# A helical minibinder against a fungal Complex 1 LYR protein

The starting design is a 77-residue helical minibinder that lays its first and third helices against a Complex 1 LYR domain-containing protein from Basidiomycota.

Target: MAGNLTRQRALALYKELRQLGRDYPDPAYDFNGRVRRLFEKNRNLTDRDEIEKALRMGEYIKKETLALYSLRKYRHLKRMYPDSMSDP

Starting binder: EKILKIAKKIMKLIEKGDTSSPDTMKKALEELEKLYEFLEKEIKKTENEFNKPPLEVLLKIVREEIKDYKEKWKKAN

Predicted starting complex, target first:
Amino acid sequence: MAGNLTRQRALALYKELRQLGRDYPDPAYDFNGRVRRLFEKNRNLTDRDEIEKALRMGEYIKKETLALYSLRKYRHLKRMYPDSMSDP
Amino acid sequence: EKILKIAKKIMKLIEKGDTSSPDTMKKALEELEKLYEFLEKEIKKTENEFNKPPLEVLLKIVREEIKDYKEKWKKAN
Repeated sequence: MAGNLTRQRALALYKELRQLGRDYPDPAYDFNGRVRRLFEKNRNLTDRDEIEKALRMGEYIKKETLALYSLRKYRHLKRMYPDSMSDP
Repeated sequence: EKILKIAKKIMKLIEKGDTSSPDTMKKALEELEKLYEFLEKEIKKTENEFNKPPLEVLLKIVREEIKDYKEKWKKAN
């Protein structure tokens, strides 16, 4: 049971990271290829502590990538609508 | 966490530059230059293939904002 739930978490996280990679700000950076290699490296892990550590690494990557996307969106909106972004 | 904090700092500095006095613009530019130097040091310290590229993206953004601030500063003076 614990192994099955962990696999479901890993697959869901992988899917989320692939979606984020579509919008990565640096098109020369192969985000999806790096994510694929990371998950392939970790797919044979059987130790629960190592699996959880790998999942936390993936969740960290997700959060950091979302922060970059938010900054890019803010800058884009600011350039398009400079007066409207001055409002609180 | 680190990237989020830096991203929020950049957004705050952009806001200061657009709505503020020449003195506030000067302070915002100084903080952007300090942030640029900080990011350069962090990039050199970082070898993780997932941690380094976000820092490099932030460095490029800070460089662009510094350029924009210098152009605004020249117009204001």

All structures and binding outcomes here are computed, and none is measured.

Helix 1 runs along a long target helix, from the target's E64 past L68, L71 and Y74 to K78. Helix 3 starts with F50 nestled among the target's R34, V35, L38, M57 and I61, crosses L68, and ends its contacts with two glutamates paired to the target's R75. Each variant is made from the template, meaning the best design so far, and compared with it. Substitutions always refer to the binder.

## The two contact helices

K2E with I14V is predicted to reduce affinity, and the complex cannot be modelled reliably. K2 only grazes the target's E64, while I14 rests on its Y74 and R75. An acid near E64 or a shorter side chain at 14 could each be responsible.

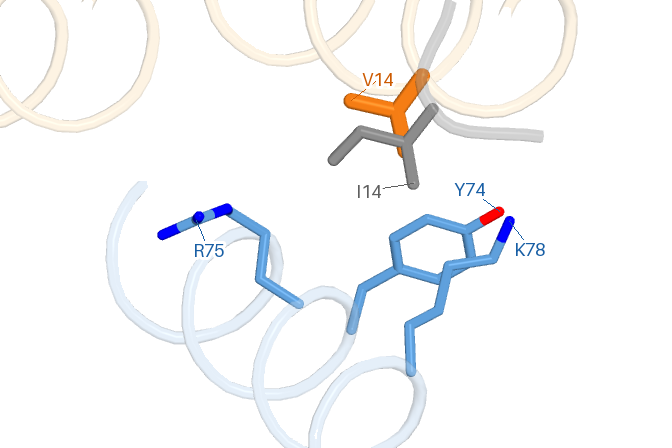
I14V beside the target's Y74, R75 and K78, with the old side chain gray, the new one orange and target residues blue. Dashes in these pictures mark polar contacts in a single prediction; the discussion ignores those that don't recur across predictions.

Probably, A7K with E64M leaves the binder holding less tightly, again with no trustworthy placement. The pair puts a charge where A7 meets the target's L71 and removes the acid through which the binder's E64 pairs with R75.

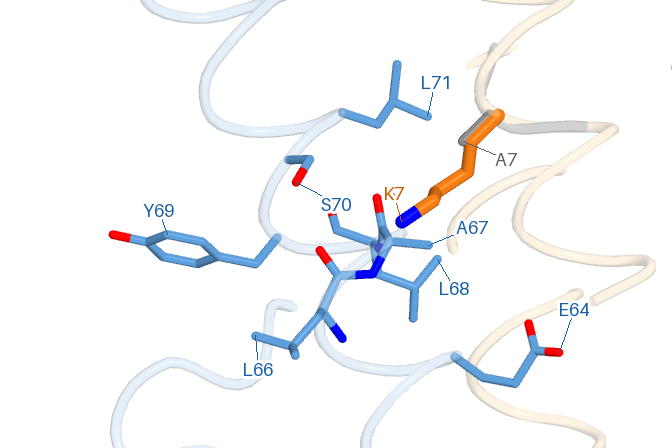
A7K, laid onto the earlier design's pose, near the target's A67, L68 and L71.

For I3V with A7V, the prediction is parity, so the template stays. V3 still touches the target's E64 and L68, and V7 reaches A67 as well as L71, but backbone hydrogen bonds from binder residues 1 and 3 to E64 disappear. This face seems to tolerate modest hydrophobic exchanges.

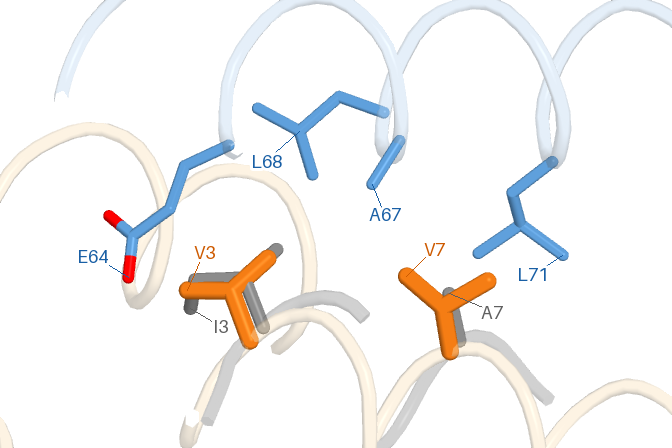
I3V and A7V against the target's E64, A67, L68 and L71.

F50V likely makes a looser binder, and no dependable pose emerges. As a lone substitution it is informative: valine is presumably too short to fill the space the ring occupies between the target's V35, L38, M57 and I61.

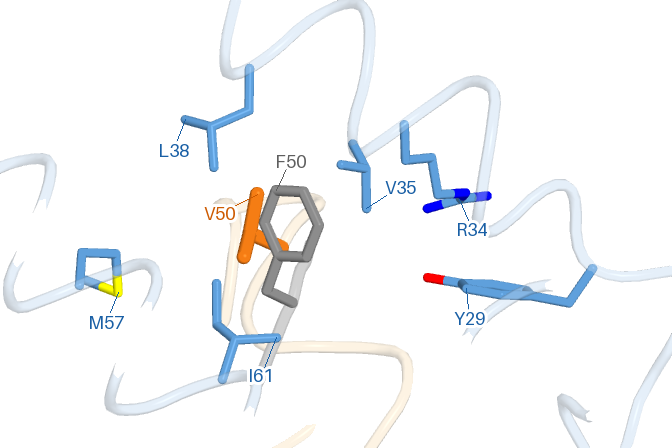
F50V among the target's Y29, R34, V35, L38, M57 and I61.

The N48A and E64Q variant shows poorer predicted binding, with its placement uncertain. N48 only brushes the target's M57, whereas glutamine at binder position 64 gives up the charge that pairs with R75. I suspect the salt bridge, though neither substitution is tested alone.

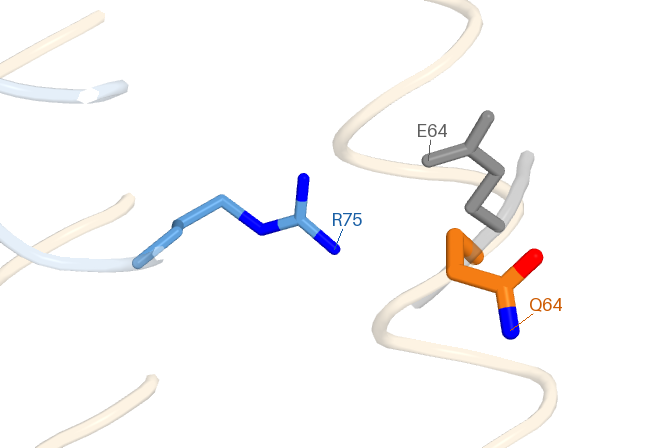
E64Q beside the target's R75.

I14Y with E15K is expected to lower affinity and yields no convincing complex. Tyrosine may be too bulky where I14 meets the target's Y74 and R75. E15 has little contact with Y74, but lysine there adds positive charge near a basic stretch of the target.

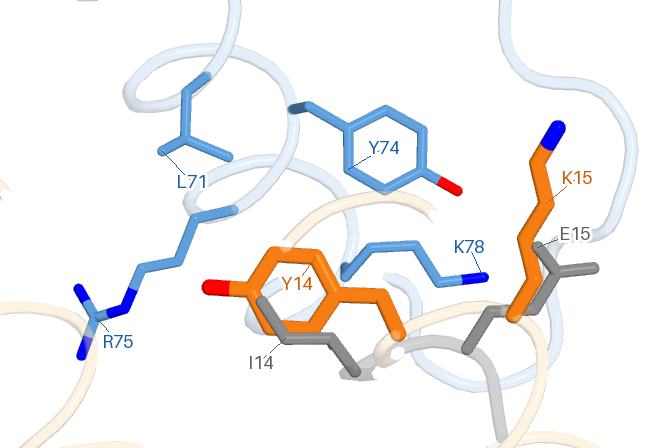
I14Y and E15K near the target's L71, Y74, R75 and K78.

E1K with V57L probably weakens binding, and the pose is again unresolved. In the template, E1 makes a backbone hydrogen bond to the target's E64, and V57 fits against P25 and L68. Leucine could crowd that spot, but its effect cannot be separated from the charge reversal.

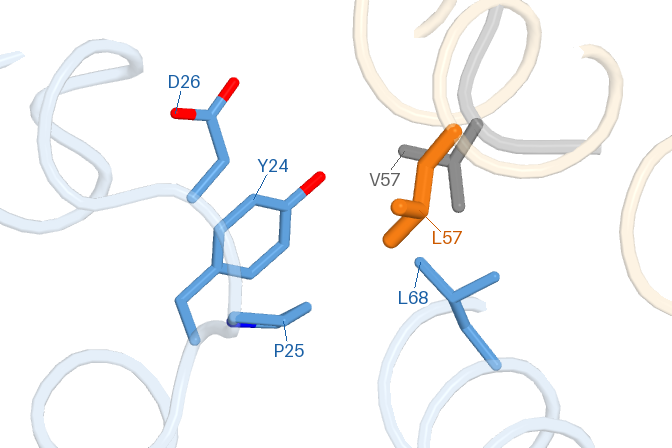
V57L near the target's Y24, P25, D26 and L68.

## The start of helix 3 and its surroundings

P54T comes out at about the same predicted affinity and is not kept. Threonine retains proline's contact with the target's L68 and adds hydrogen bonds to Y24. F50 gains contacts with the target's Y29 and F31 but loses M57, and I3 leaves L68, so the changes may cancel.

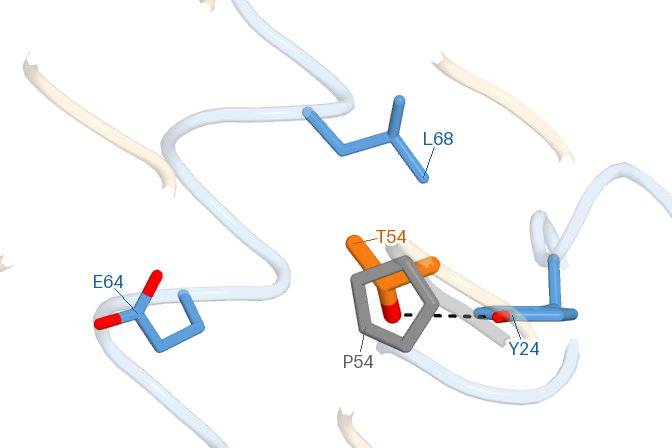
P54T with the target's Y24, E64 and L68.

P54M likely makes a tighter binder and becomes the template. Methionine lies across the target's E64 and T65 as well as L68, and the binder's K2 gains a backbone hydrogen bond to E64. A long, flexible side chain appears to cover surface that proline and threonine cannot reach.

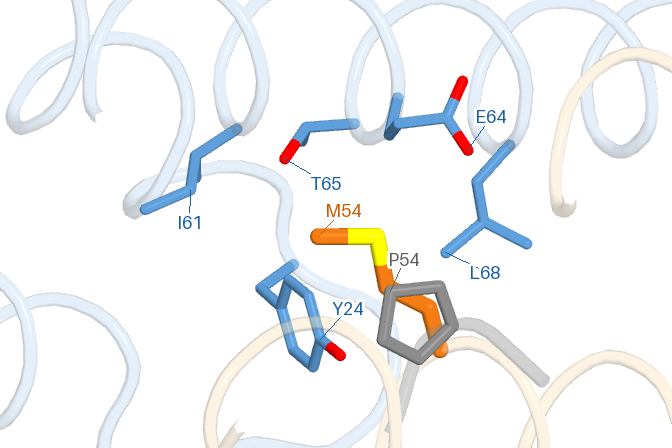
P54M among the target's Y24, I61, E64, T65 and L68.

The L4T and P53N variant shows much better predicted binding, and both substitutions are carried forward. T4 keeps leucine's contact with the target's A67 and adds side-chain and backbone hydrogen bonds to E64. Where proline only leaned on Y29, N53 also packs against Y24 and hydrogen bonds to Y24 and D26. F50 trades the target's L38 for Y29. Both new residues supply polar partners, and either or both could drive the gain.

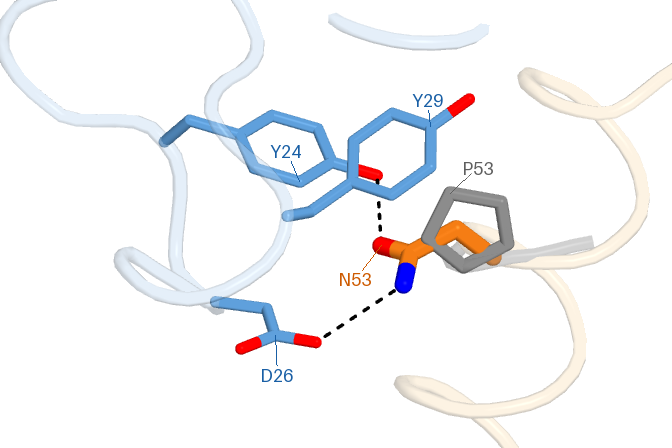
P53N beside the target's Y24, D26 and Y29.

A7I with F50N is predicted to cut affinity sharply, and the binder shifts on the target. N50 abandons the pocket around Y29, F31, V35 and I61 for L38 and K41. I7 touches A67 and L68 instead of L71, and binder residues 2 and 3 lose their backbone bonds to E64. This fits a need for the ring at 50, though the bulkier residue at 7 may contribute.

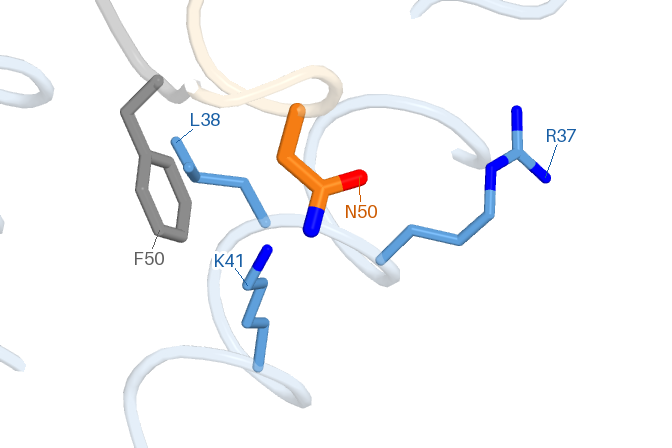
F50N, with the old binder laid onto the new pose, near the target's R37, L38 and K41.

## Along the target's long helix

T4L with M11F probably leaves the binder bound far less tightly. Restoring leucine keeps the backbone bond to the target's E64 but removes the hydroxyl's bond. M11 spans the target's S70, L71 and Y74, whereas the stiffer F11 reaches only Y74. Both losses are plausible causes.

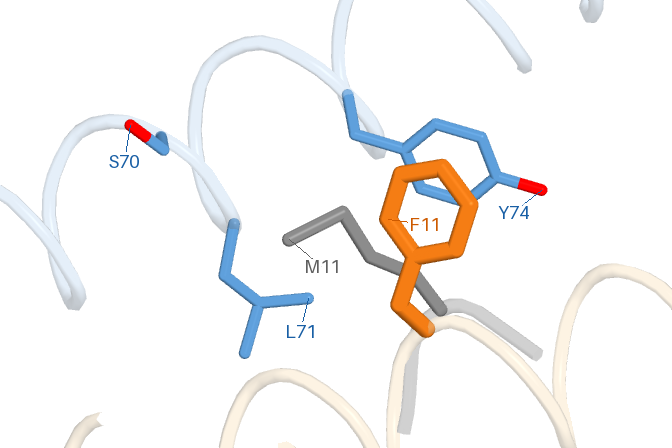
M11F beside the target's S70, L71 and Y74.

D68E gives predicted parity and is set aside. The aspartate has no consistent partner, and the longer glutamate only skims the target's R75 and R79. Elsewhere, the binder's N51 gains a hydrogen bond to Y60 and I3 loses L68. Position 68 looks peripheral.

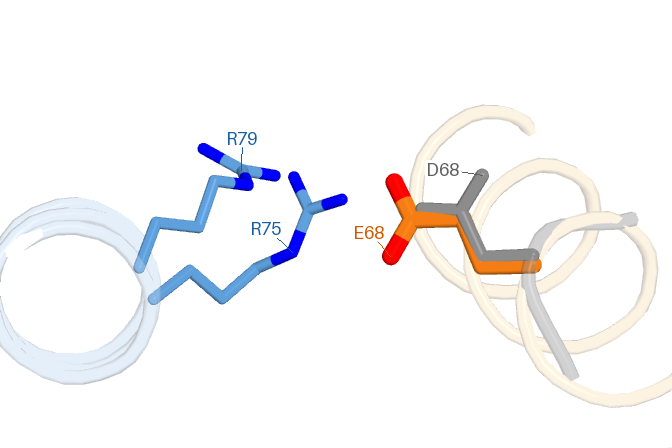
D68E near the target's R75 and R79.

L58I with E65Y likely loosens binding. I58 still meets the target's L68, but Y65 merely lies against R75 where glutamate formed a salt bridge. The binder's I14 and I61 also lose R75, suggesting that the acid helps hold this arginine in place for its neighbours.

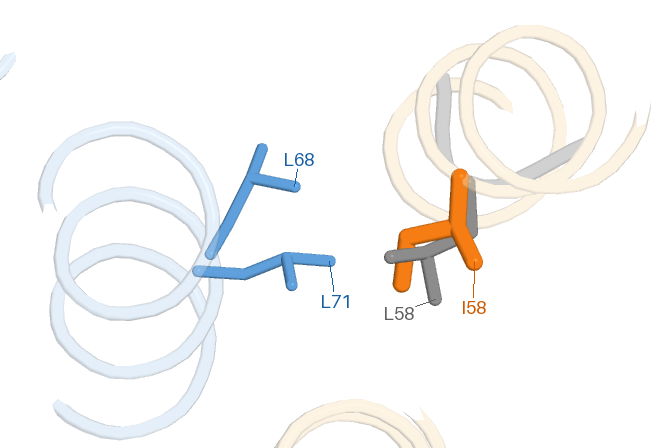
L58I near the target's L68 and L71.

The I61V and E65K variant shows much poorer predicted binding. I61 packs against the target's L71 and R75, while V61 hardly reaches L71 and L77. K65 touches H76 and, being positive, cannot pair with R75. The damage extends to helix 1, where T4 loses its side-chain bond to E64, M11 loses Y74 and I14 loses R75.

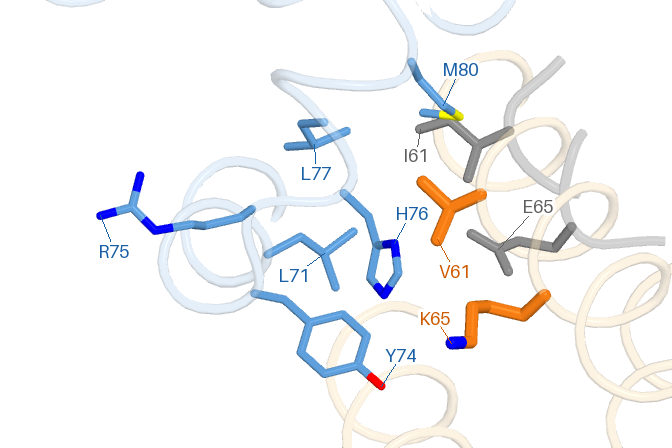
I61V and E65K with the target's L71, Y74, R75, H76, L77 and M80.

## The edges of the interface

I3H with N53Y is predicted to reduce affinity greatly. H3 adds hydrogen bonds to the target's Y60 and E64 but leaves L68. Y53 bonds to D26 and Y69 but gives up asparagine's hold on Y24, while F50 loses Y29 and V57 loses P25. The larger residue may push this target loop away, at a cost the new bonds do not repay.

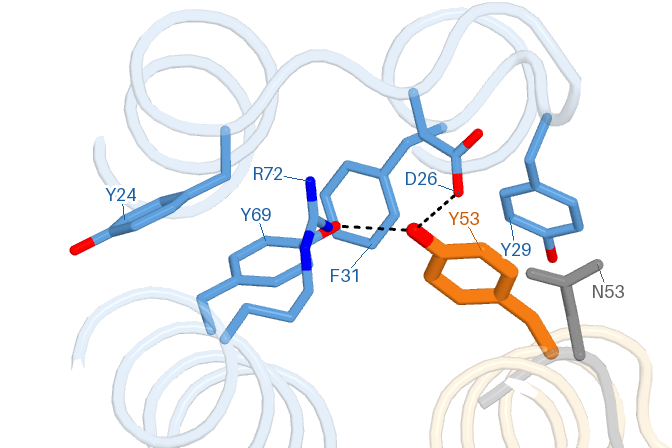
N53Y among the target's Y24, D26, Y29, F31, Y69 and R72.

D18L probably leaves binding about as tight, and the template is unchanged. Leucine still packs against the target's K78 without aspartate's salt bridge, so that charge pair seems dispensable.

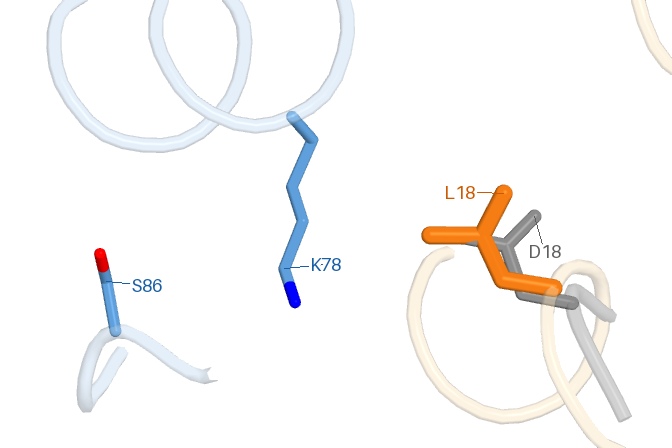
D18L near the target's K78 and S86.

E49V with I61P brings a large predicted loss, with no credible docked structure. In the template, E49 makes a backbone hydrogen bond to the target's Y29, and I61 covers L71 and R75. Proline in the middle of helix 3 would be expected to distort it, although E49V may add to the loss.

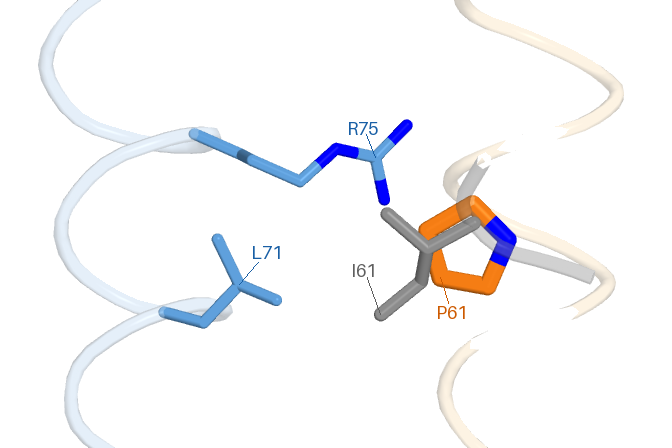
I61P, laid onto the earlier design's pose, beside the target's L71 and R75.

E15S with N51I likely makes a tighter binder, and both are kept. E15 scarcely met the target's Y74, whereas S15 hydrogen bonds to D87 in the target's tail, which glutamate might repel. I51 turns a glancing contact with Y60 into packing on Y60 and E64. M54 also gains the target's Y24, while I3 loses L68. The credit cannot be divided between the two substitutions.

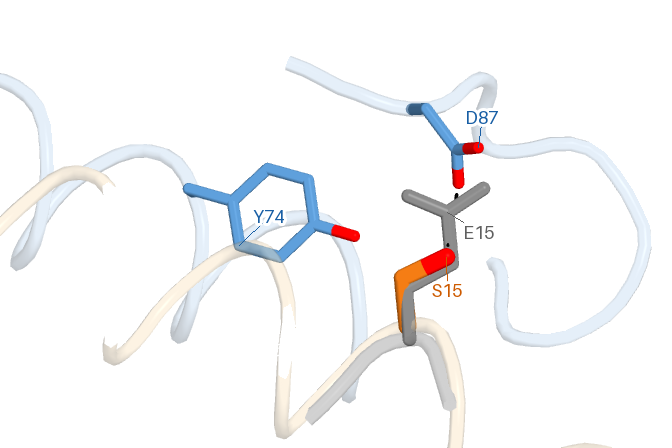
E15S with the target's Y74 and D87.

## What the target wants

The best design carries L4T, E15S, N51I, P53N and P54M. Its interface is confidently modelled, and it is predicted to bind far better than the start.

Final binder: EKITKIAKKIMKLISKGDTSSPDTMKKALEELEKLYEFLEKEIKKTENEFIKNMLEVLLKIVREEIKDYKEKWKKAN

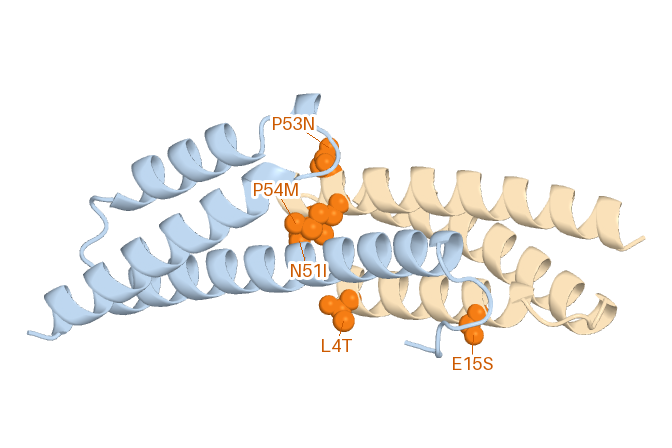
The final complex, with the target pale blue, the binder pale orange and side chains that differ from the start as orange spheres.

The predictions favor a hydrophobic strip over the target's L68, L71 and Y74: a small residue at binder position 7, flexible methionine at 11, and aliphatic side chains at 14, 57, 58 and 61. They favor phenylalanine at 50 in the pocket by the target's Y29, V35 and I61, and methionine at 54 reaching across E64, T65 and L68. Only those two preferences rest on single substitutions; the others are inferred from pairs.

Around this core, they favor compact hydrogen-bonding residues: T4 for the target's E64, N53 for Y24 and D26, and S15 for D87. Isoleucine at 51 suits the target's Y60, and acids at binder positions 64 and 65 suit R75. Positions 18 and 68 tolerate the changes tried.

The models argue against shrinking F50, removing either acid facing R75, placing a charge at 7 or proline at 61, and putting aromatic rings at 11, 14 or 53.